Designing a minibinder for a Flavobacteriaceae protein

A phenylalanine sits on one of the target's helices, with a leucine, methionines and charged side chains in the surrounding site. The target is an N-terminal domain-containing protein from Flavobacteriaceae, and the binder is a three-helix protein of 78 residues. All structures and binding outcomes here come from computation, not measurement.

Target sequence: METTQENTKKLTREDFYNTVFNAEGREAKRDLLKDFSNTAKMIMEDNPEAGDTINEVIINCMYKSSIHQEFNTFKNWKEKGFKVKKGSKSFFIWSKPRDVTKKAKNEGEDDKEFKMFGIAYLFSNGQVEAIEE

Starting binder: MLKFLEGYSSESRVAIMLANMMMEELLEDNGKKSEEYSKEFDKLLEEFLNSKDLKERRKIFKKMLRLIREFKKEIEKQ

A model of the two together, with the target as the first chain:
Amino acid sequence: METTQENTKKLTREDFYNTVFNAEGREAKRDLLKDFSNTAKMIMEDNPEAGDTINEVIINCMYKSSIHQEFNTFKNWKEKGFKVKKGSKSFFIWSKPRDVTKKAKNEGEDDKEFKMFGIAYLFSNGQVEAIEE
Amino acid sequence: MLKFLEGYSSESRVAIMLANMMMEELLEDNGKKSEEYSKEFDKLLEEFLNSKDLKERRKIFKKMLRLIREFKKEIEKQ
């Protein structure tokens, strides 16, 4: 006998933010960002004006809402005169890529070159408050 | 995450969550004028949930994105 709660569709903005904020640890965040990136690529195919980069599309099409409209690092908010409210969970995007060379193991094989991405942490305007003077 | 999506890849779960979230936000502000768009989205959602593989789900997601774009254009005429 199934409960109605298990069959209730809860695909709201709140559900999305809970998914983002409950991704604990770097591996979970990277896995989620990979999924966001694949979705962003599909968005860009139909809507090239959504953004010039994967990060821009993630922010503009996924993270932005009436409450969360501007996103900055903790440091950049502080430079603007704001501090992050106690208890806030961060959003995250890909950080600047770095080039990595994986050396060939066998004679006659070419080295592999690829990019490695880290994670940058952002807070929205809805998660900050003015610093006291 | 939503339990009714447990059998789906993580990419598929993210895609449908985003599509549904976007449609719900548009419907909230435009209820009566949006009935046709809501009905078409429900058809696409059923197709998504009954799909066989990721390739099919990606195709359906793109249809959902097109529907959402058309709805936004209709709203902007207002």

At the outset, the binder's first helix lies across the target's Phe16 and its neighbours Leu11, Phe36, Thr39 and Met62. The third helix meets the target's Met42, Ile43, Glu45 and Asp46. Each candidate mutates the best design so far and is compared with it.

We begin with M17L/R58V. In silico, its affinity declines relative to the starting design. Originally, the binder's Met17 in the first helix touches the target's Phe16 and Thr19, and its Arg58 in the third lies against the target's Met42. The candidate has no reliable pose, so contacts cannot tell us which mutation matters. We keep the starting design.

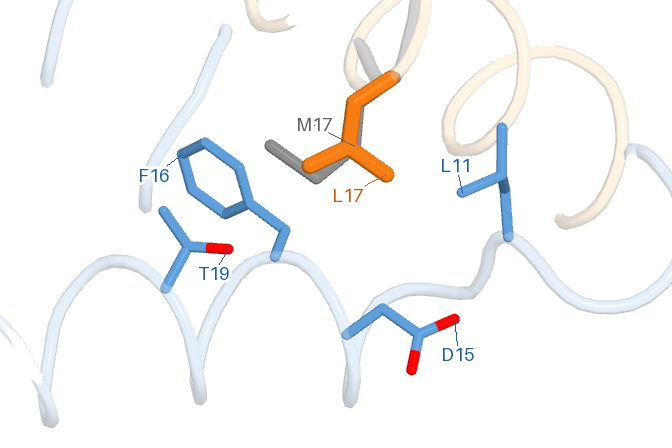
M17L near the target's Leu11, Asp15, Phe16 and Thr19, with the old side chain gray, the new one orange and target residues blue. Throughout, dashed lines are the polar contacts of just the one model drawn; the text follows the consensus of the predictions, so the two can differ.

In terms of predicted binding, L18V is a large improvement. In the middle of the first helix, the binder's Leu18 touches the target's Phe16, Thr39 and Met62, and valine keeps the latter two. The likely reason is fit: a shorter hydrophobic side chain may let the helix settle into a tight space. This becomes the best design so far.

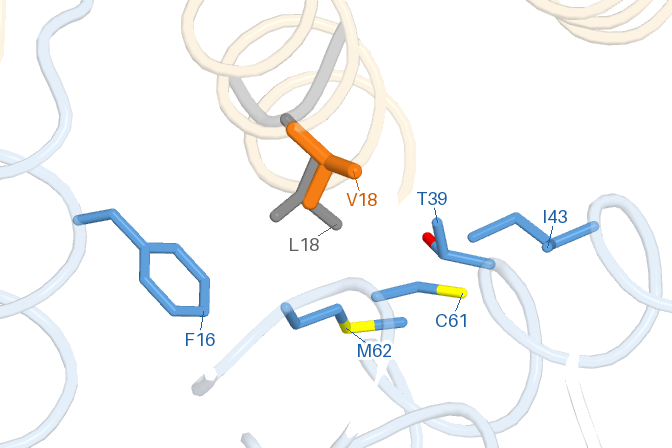
L18V among the target's Phe16, Thr39, Ile43, Cys61 and Met62.

The V18M/L65M candidate, modelled with the target, appears to be a much weaker binder and is dropped. The binder's Met18 reaches beyond Thr39 and Met62 to the target's Ile43. In the third helix, its Met65 retains the target's Ile43 but loses Asp46. Crowding at position 18 is plausible, although this pair alone cannot establish it.

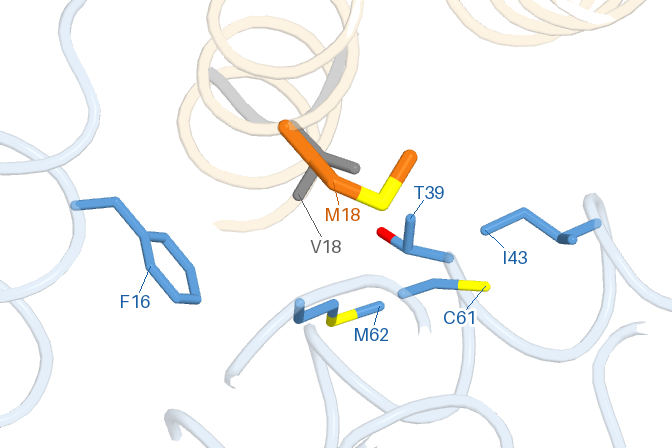
V18M among the target's Phe16, Thr39, Ile43, Cys61 and Met62.

With M17L/N20S, predicted affinity rises, and both mutations are carried forward. The binder's Met17 had been touching only the target's Thr19, whereas leucine meets Leu11, Asp15, Phe16 and Thr19. A turn along the helix, Ser20 gives up asparagine's hydrogen bonds to the target backbone at Thr8 and Leu11 but still touches Leu11. Better hydrophobic packing may outweigh those bonds, though neither mutation is isolated. Leucine at 17 is evidently no obstacle in this setting.

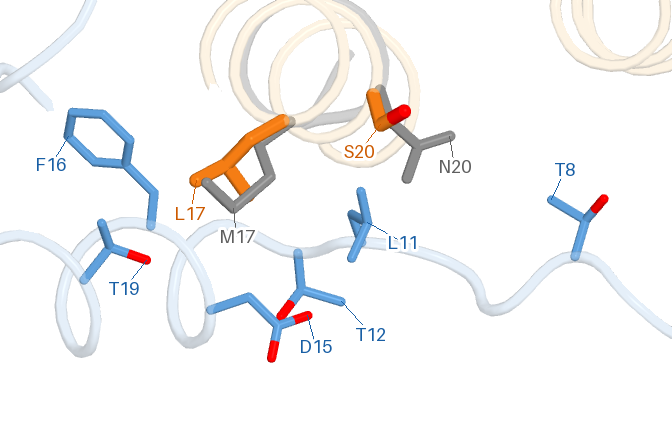
M17L/N20S beside the target's Thr8, Leu11, Asp15, Phe16 and Thr19.

For L49K, computed affinity is on par with the best design so far, which we retain. The binder's Leu49, in the second helix, has no consistent target contact, and lysine only grazes the target's Asn7. Such a peripheral position seems able to take a charge.

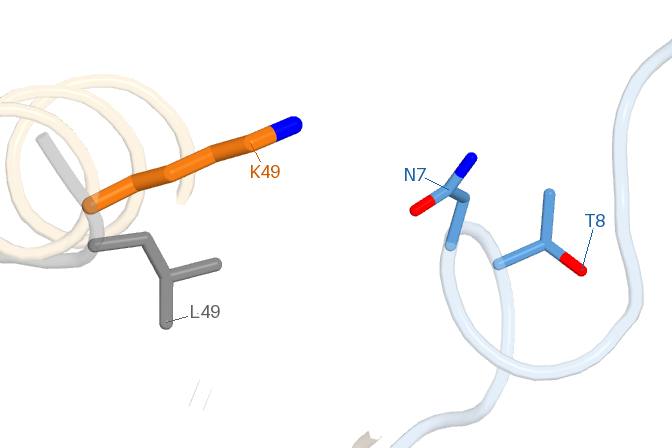
L49K near the target's Asn7 and Thr8.

S20Q/E25D/K62R is predicted to be neither a gain nor a loss, and is not kept. The binder's Gln20 adds contact with the target's Lys10 and a hydrogen bond to the Leu11 backbone. Its Asp25 preserves the salt bridge to the target's Arg13. In the third helix, Arg62 preserves the bridge to the target's Glu45 but leaves Met42. Conserving both charge pairs may explain why so little changes.

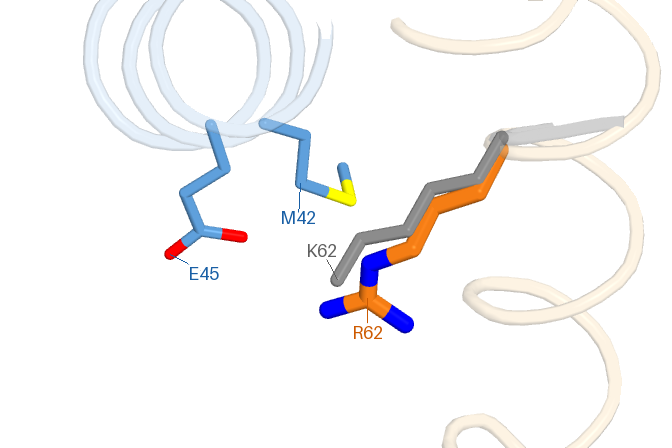
K62R beside the target's Met42 and Glu45.

Modelled in complex, E11S/E25R looks like a weaker binder and is set aside. Early in the first helix, the binder's Glu11 rests against the target's Asn38, while serine merely brushes Asp35. Reversing the charge at binder position 25 removes the salt bridge to the target's Arg13, and the new arginine lies against Lys64. Placing a positive charge among positive neighbours is a likely cost, though E11S may contribute.

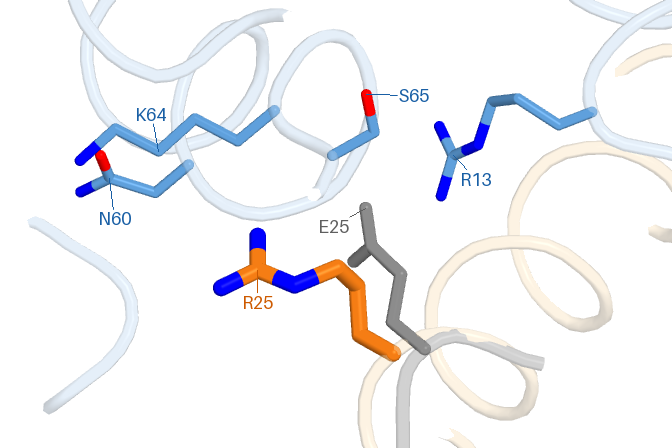
E25R with the target's Arg13, Asn60, Lys64 and Ser65, the old binder laid onto the new pose.

With V14L/M21Y/F61N, predicted affinity falls sharply, and we discard the candidate. The binder's Leu14 touches the target's Asp35 and Phe36, as valine did. Its Tyr21 trades packing against the target's Met62 for a hydrogen bond to that residue's backbone. In the third helix, replacing Phe61 with asparagine loses the target's Thr39 and Ile43, leaving Met42. Extra bulk on the first helix and lost hydrophobic cover on the third could both matter.

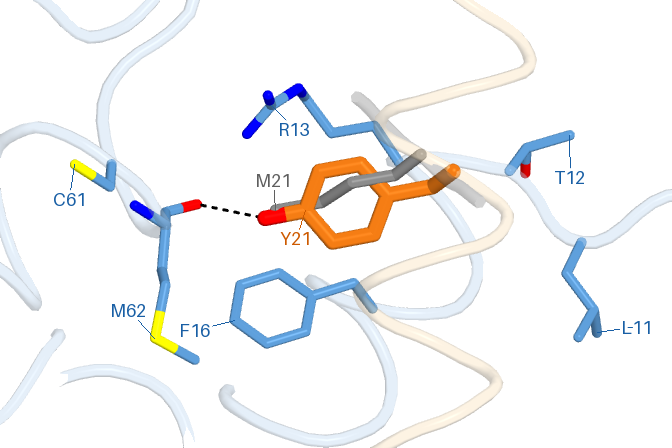
M21Y near the target's Thr12, Arg13, Phe16 and Met62.

In silico, M21A matches the affinity of the best design so far and is not adopted. Alanine still touches the target's Arg13 and Phe16 but loses Thr12 and Met62. The binder's Glu24 picks up Thr12 and a hydrogen bond to the target's Arg13 backbone, perhaps compensating. A well-connected side chain can be dispensable.

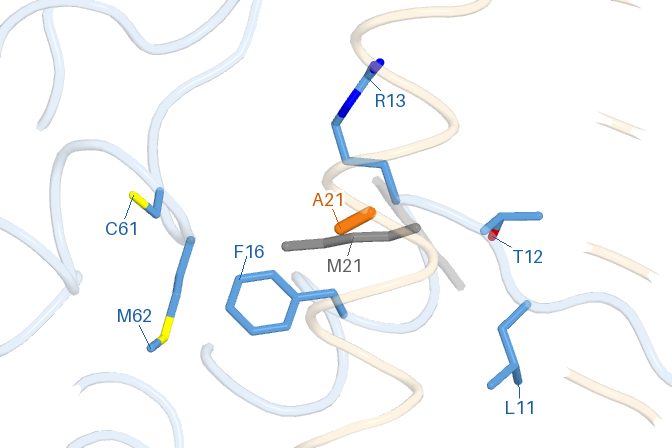
M21A near the target's Thr12, Arg13, Phe16 and Met62.

In predicted binding, F4Y/L49F brings no real change, so neither mutation stays. In the binder's opening loop, Phe4 lies against the target's Lys9 and Leu11, and tyrosine exchanges this packing for a hydrogen bond to the Lys9 backbone. The binder's Phe49, like leucine, finds no lasting partner. The exchange in the loop seems roughly even.

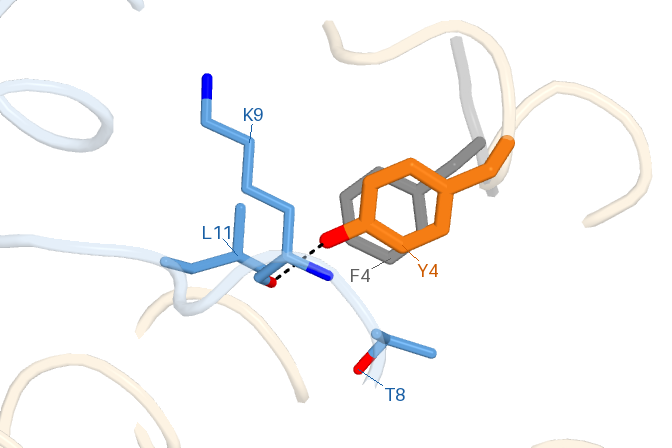
F4Y beside the target's Thr8, Lys9 and Leu11.

L65M, modelled with the target, seems no different as a binder and is left behind. Methionine keeps the target's Ile43 but loses Asp46, and the binder's Arg69 also loses its salt bridge to Asp46. This tolerance suggests that V18M caused the earlier drop with V18M/L65M, although the design has since changed.

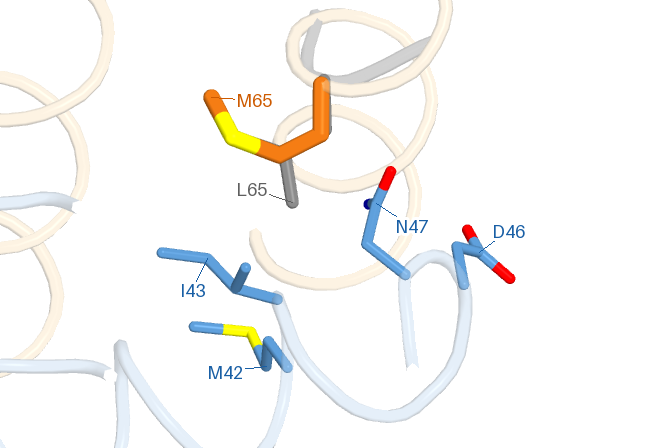
L65M near the target's Met42, Ile43, Asp46 and Asn47.

With V14E/E24L, computed affinity drops steeply, and the pair is rejected. In the first helix, the binder's Val14 had touched the target's Asp35 and Phe36, and its Glu24 had formed a salt bridge with the target's Lys10. No dependable pose emerges, so we can only infer a cause: glutamate at 14 would put a negative charge beside an aspartate and an aromatic ring.

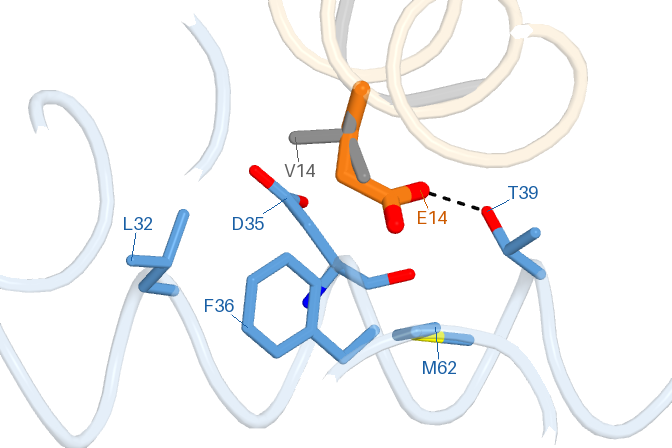
V14E near the target's Leu32, Asp35, Phe36, Thr39 and Met62.

For V18S/R69N, affinity in silico declines greatly, and we keep the best design so far. The binder's Ser18 loses the target's Phe16, Thr39 and Met62 and touches Cys61 instead. In the third helix, Asn69 gives up arginine's salt bridge and backbone hydrogen bond to the target's Asp46. The whole pose shifts. Serine may be too small and polar for the space valine fills, though both mutations remove contacts.

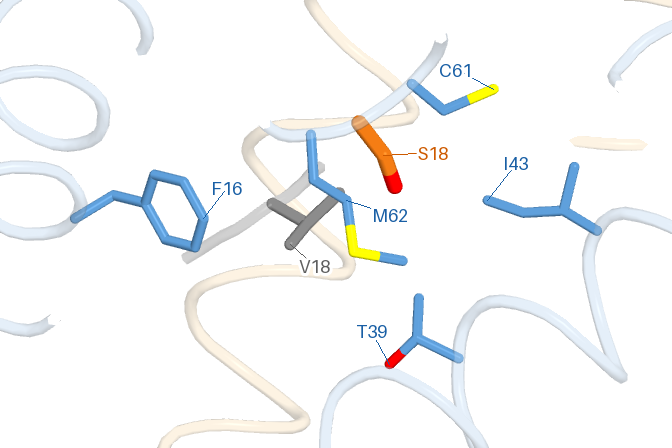
V18S among the target's Phe16, Thr39, Ile43, Cys61 and Met62.

In terms of predicted binding, L17V/S20A is a step backward and is not kept. The binder's Val17 retains only the target's Phe16, losing Leu11, Asp15 and Thr19. Its Ala20 leaves the target's Leu11 and scarcely reaches Thr8. Valine suits position 18, but apparently lacks the reach needed next door, although S20A may share the cost.

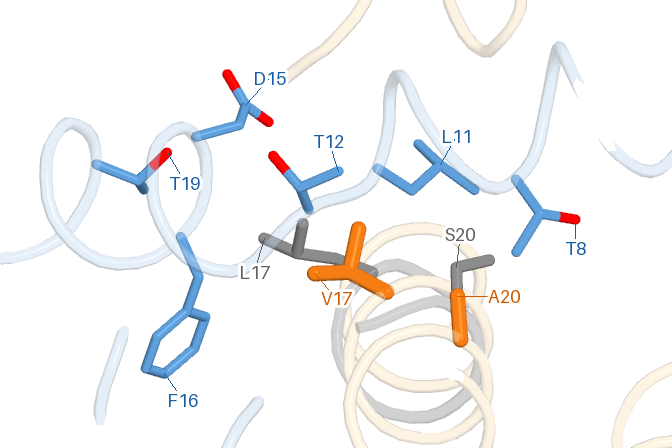
L17V/S20A beside the target's Thr8, Leu11, Asp15, Phe16 and Thr19.

Modelled in complex, E24V/E35D/E46V appears to be a stronger binder and becomes the best design so far. The binder's Val24 loses the salt bridge to the target's Lys10 but still lies against it, now joined by the binder's Met23 and Leu27. In the second helix, Val46 meets the target's Thr4 and Gln5 where glutamate had no steady partner, while position 35 has none before or after. Nonpolar packing along the target's N-terminal loop may explain the gain, but no mutation is isolated. That the Glu24 bridge can go also points toward V14E in the earlier V14E/E24L result.

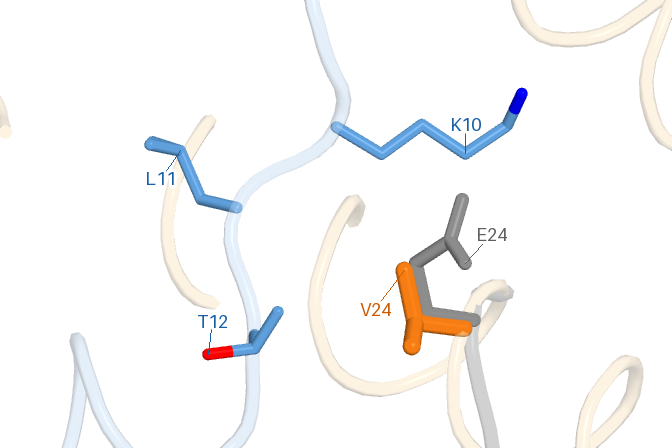
E24V beside the target's Lys10, Leu11 and Thr12.

With V18M/S38Q, predicted affinity falls a long way, and the candidate is dropped. The binder's Met18 again reaches the target's Ile43, this time losing Phe16. In the second helix, Gln38 loses serine's hydrogen bonds to the target's Lys10. That may hurt, but methionine at 18 has now accompanied a large decline twice, which strengthens the case for crowding.

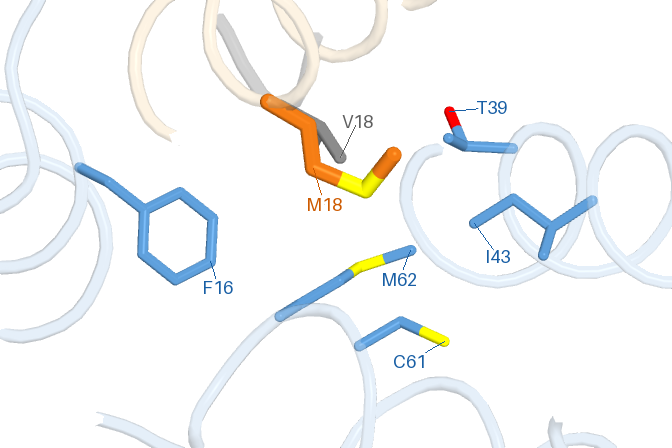
V18M with the target's Phe16, Thr39, Ile43, Cys61 and Met62.

In silico, A15L/K62R improves affinity, and both mutations are carried forward. In the first helix, the binder's Ala15 hardly reaches the target's Thr39 and Met42, whereas leucine settles against Thr39. Its Arg62 keeps the salt bridge to the target's Glu45 and adds contact with Met42. K62R appeared earlier in a neutral combination, so leucine filling a gap is an attractive explanation, though it is untested alone.

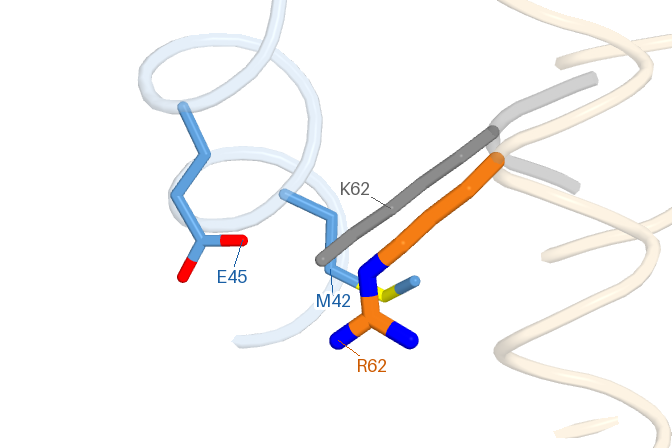
K62R next to the target's Met42 and Glu45.

L45Y/R69N is predicted to bind about as well as the best design so far, which stands. In the second helix, the binder's Tyr45 keeps leucine's contact with the target's Thr8 and adds Lys10 and a hydrogen bond to the Lys9 backbone, but other binder contacts with Lys10 disappear. Its Asn69 swaps the salt bridge to the target's Asp46 for a hydrogen bond to Asn47. Since R69N is tolerated here, V18S is the likelier cause of the V18S/R69N decline.

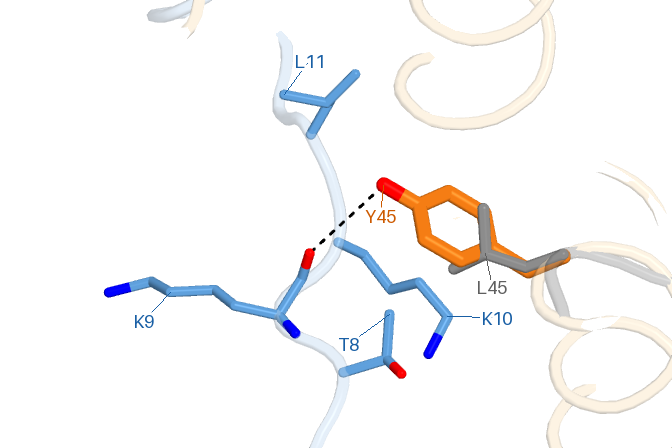
L45Y beside the target's Thr8, Lys9, Lys10 and Leu11.

R58K/F61I/R62H, modelled with the target, seems to bind no differently and is not adopted. All these mutations lie in the binder's third helix. Lys58 and Ile61 still touch the target's Met42, although position 61 loses Thr39. His62 replaces the salt bridge with hydrogen bonds to the target's Glu45 and Asp46. This face seems accommodating so long as Met42 stays well covered and the acids have a polar partner.

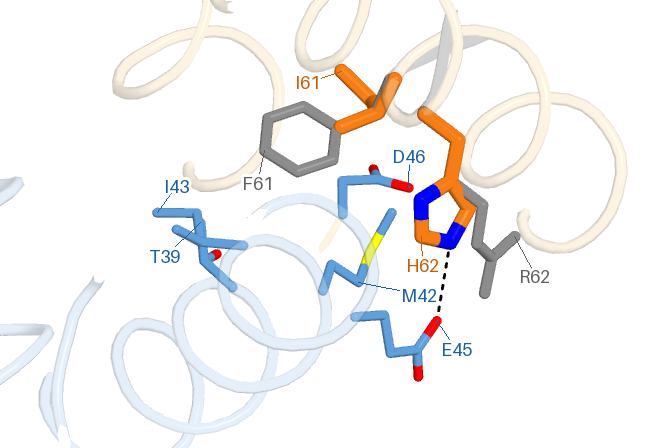
R62H and F61I near the target's Thr39, Met42, Ile43, Glu45 and Asp46.

The best design overall carries A15L/M17L/L18V/N20S/E24V/E35D/E46V/K62R. It is predicted to bind far better than the start, with a confidently modelled interface.

Final binder: MLKFLEGYSSESRVLILVASMMMVELLEDNGKKSDEYSKEFDKLLVEFLNSKDLKERRKIFRKMLRLIREFKKEIEKQ

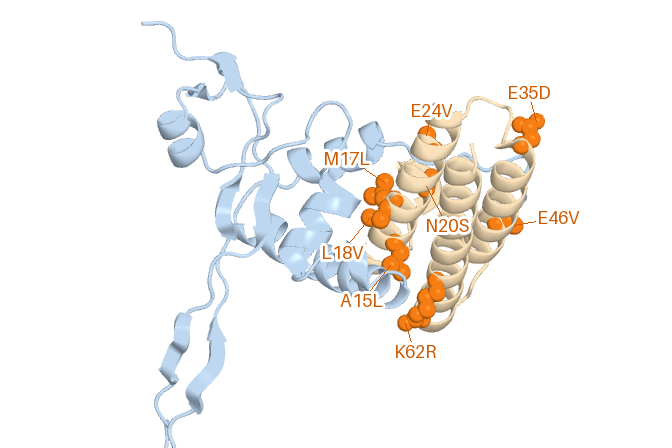
The whole final complex, with the target pale blue, the binder pale orange and side chains that differ from the start as orange spheres.

What does this target want? Above all, the predictions favor well-sized hydrophobic side chains on the binder's first helix. The clearest case is valine at 18, against the target's Phe16, Thr39 and Met62. Around it, they favor valine at 14 by the target's Phe36, leucine at 15 on Thr39, and leucine at 17 spanning Leu11 to Thr19, though that evidence comes from combined mutations.

Farther out, the predictions favor an acidic binder residue at 25 facing the target's Arg13, and valines at 24 and 46 along the target's N-terminal loop. On the third helix, they favor a hydrophobic residue at 61 over the target's Met42 and a basic or hydrogen-bonding one at 62 near Glu45. Binder positions 4, 49, 65 and 69 tolerate the changes tried in at least one setting, and 21 accepts alanine.

The choices to avoid, by these predictions, are longer or polar side chains at binder position 18 and, less certainly, a negative charge at 14, a shorter side chain at 17, a positive charge at 25, and added bulk at 14 and 21 combined with a polar residue at 61.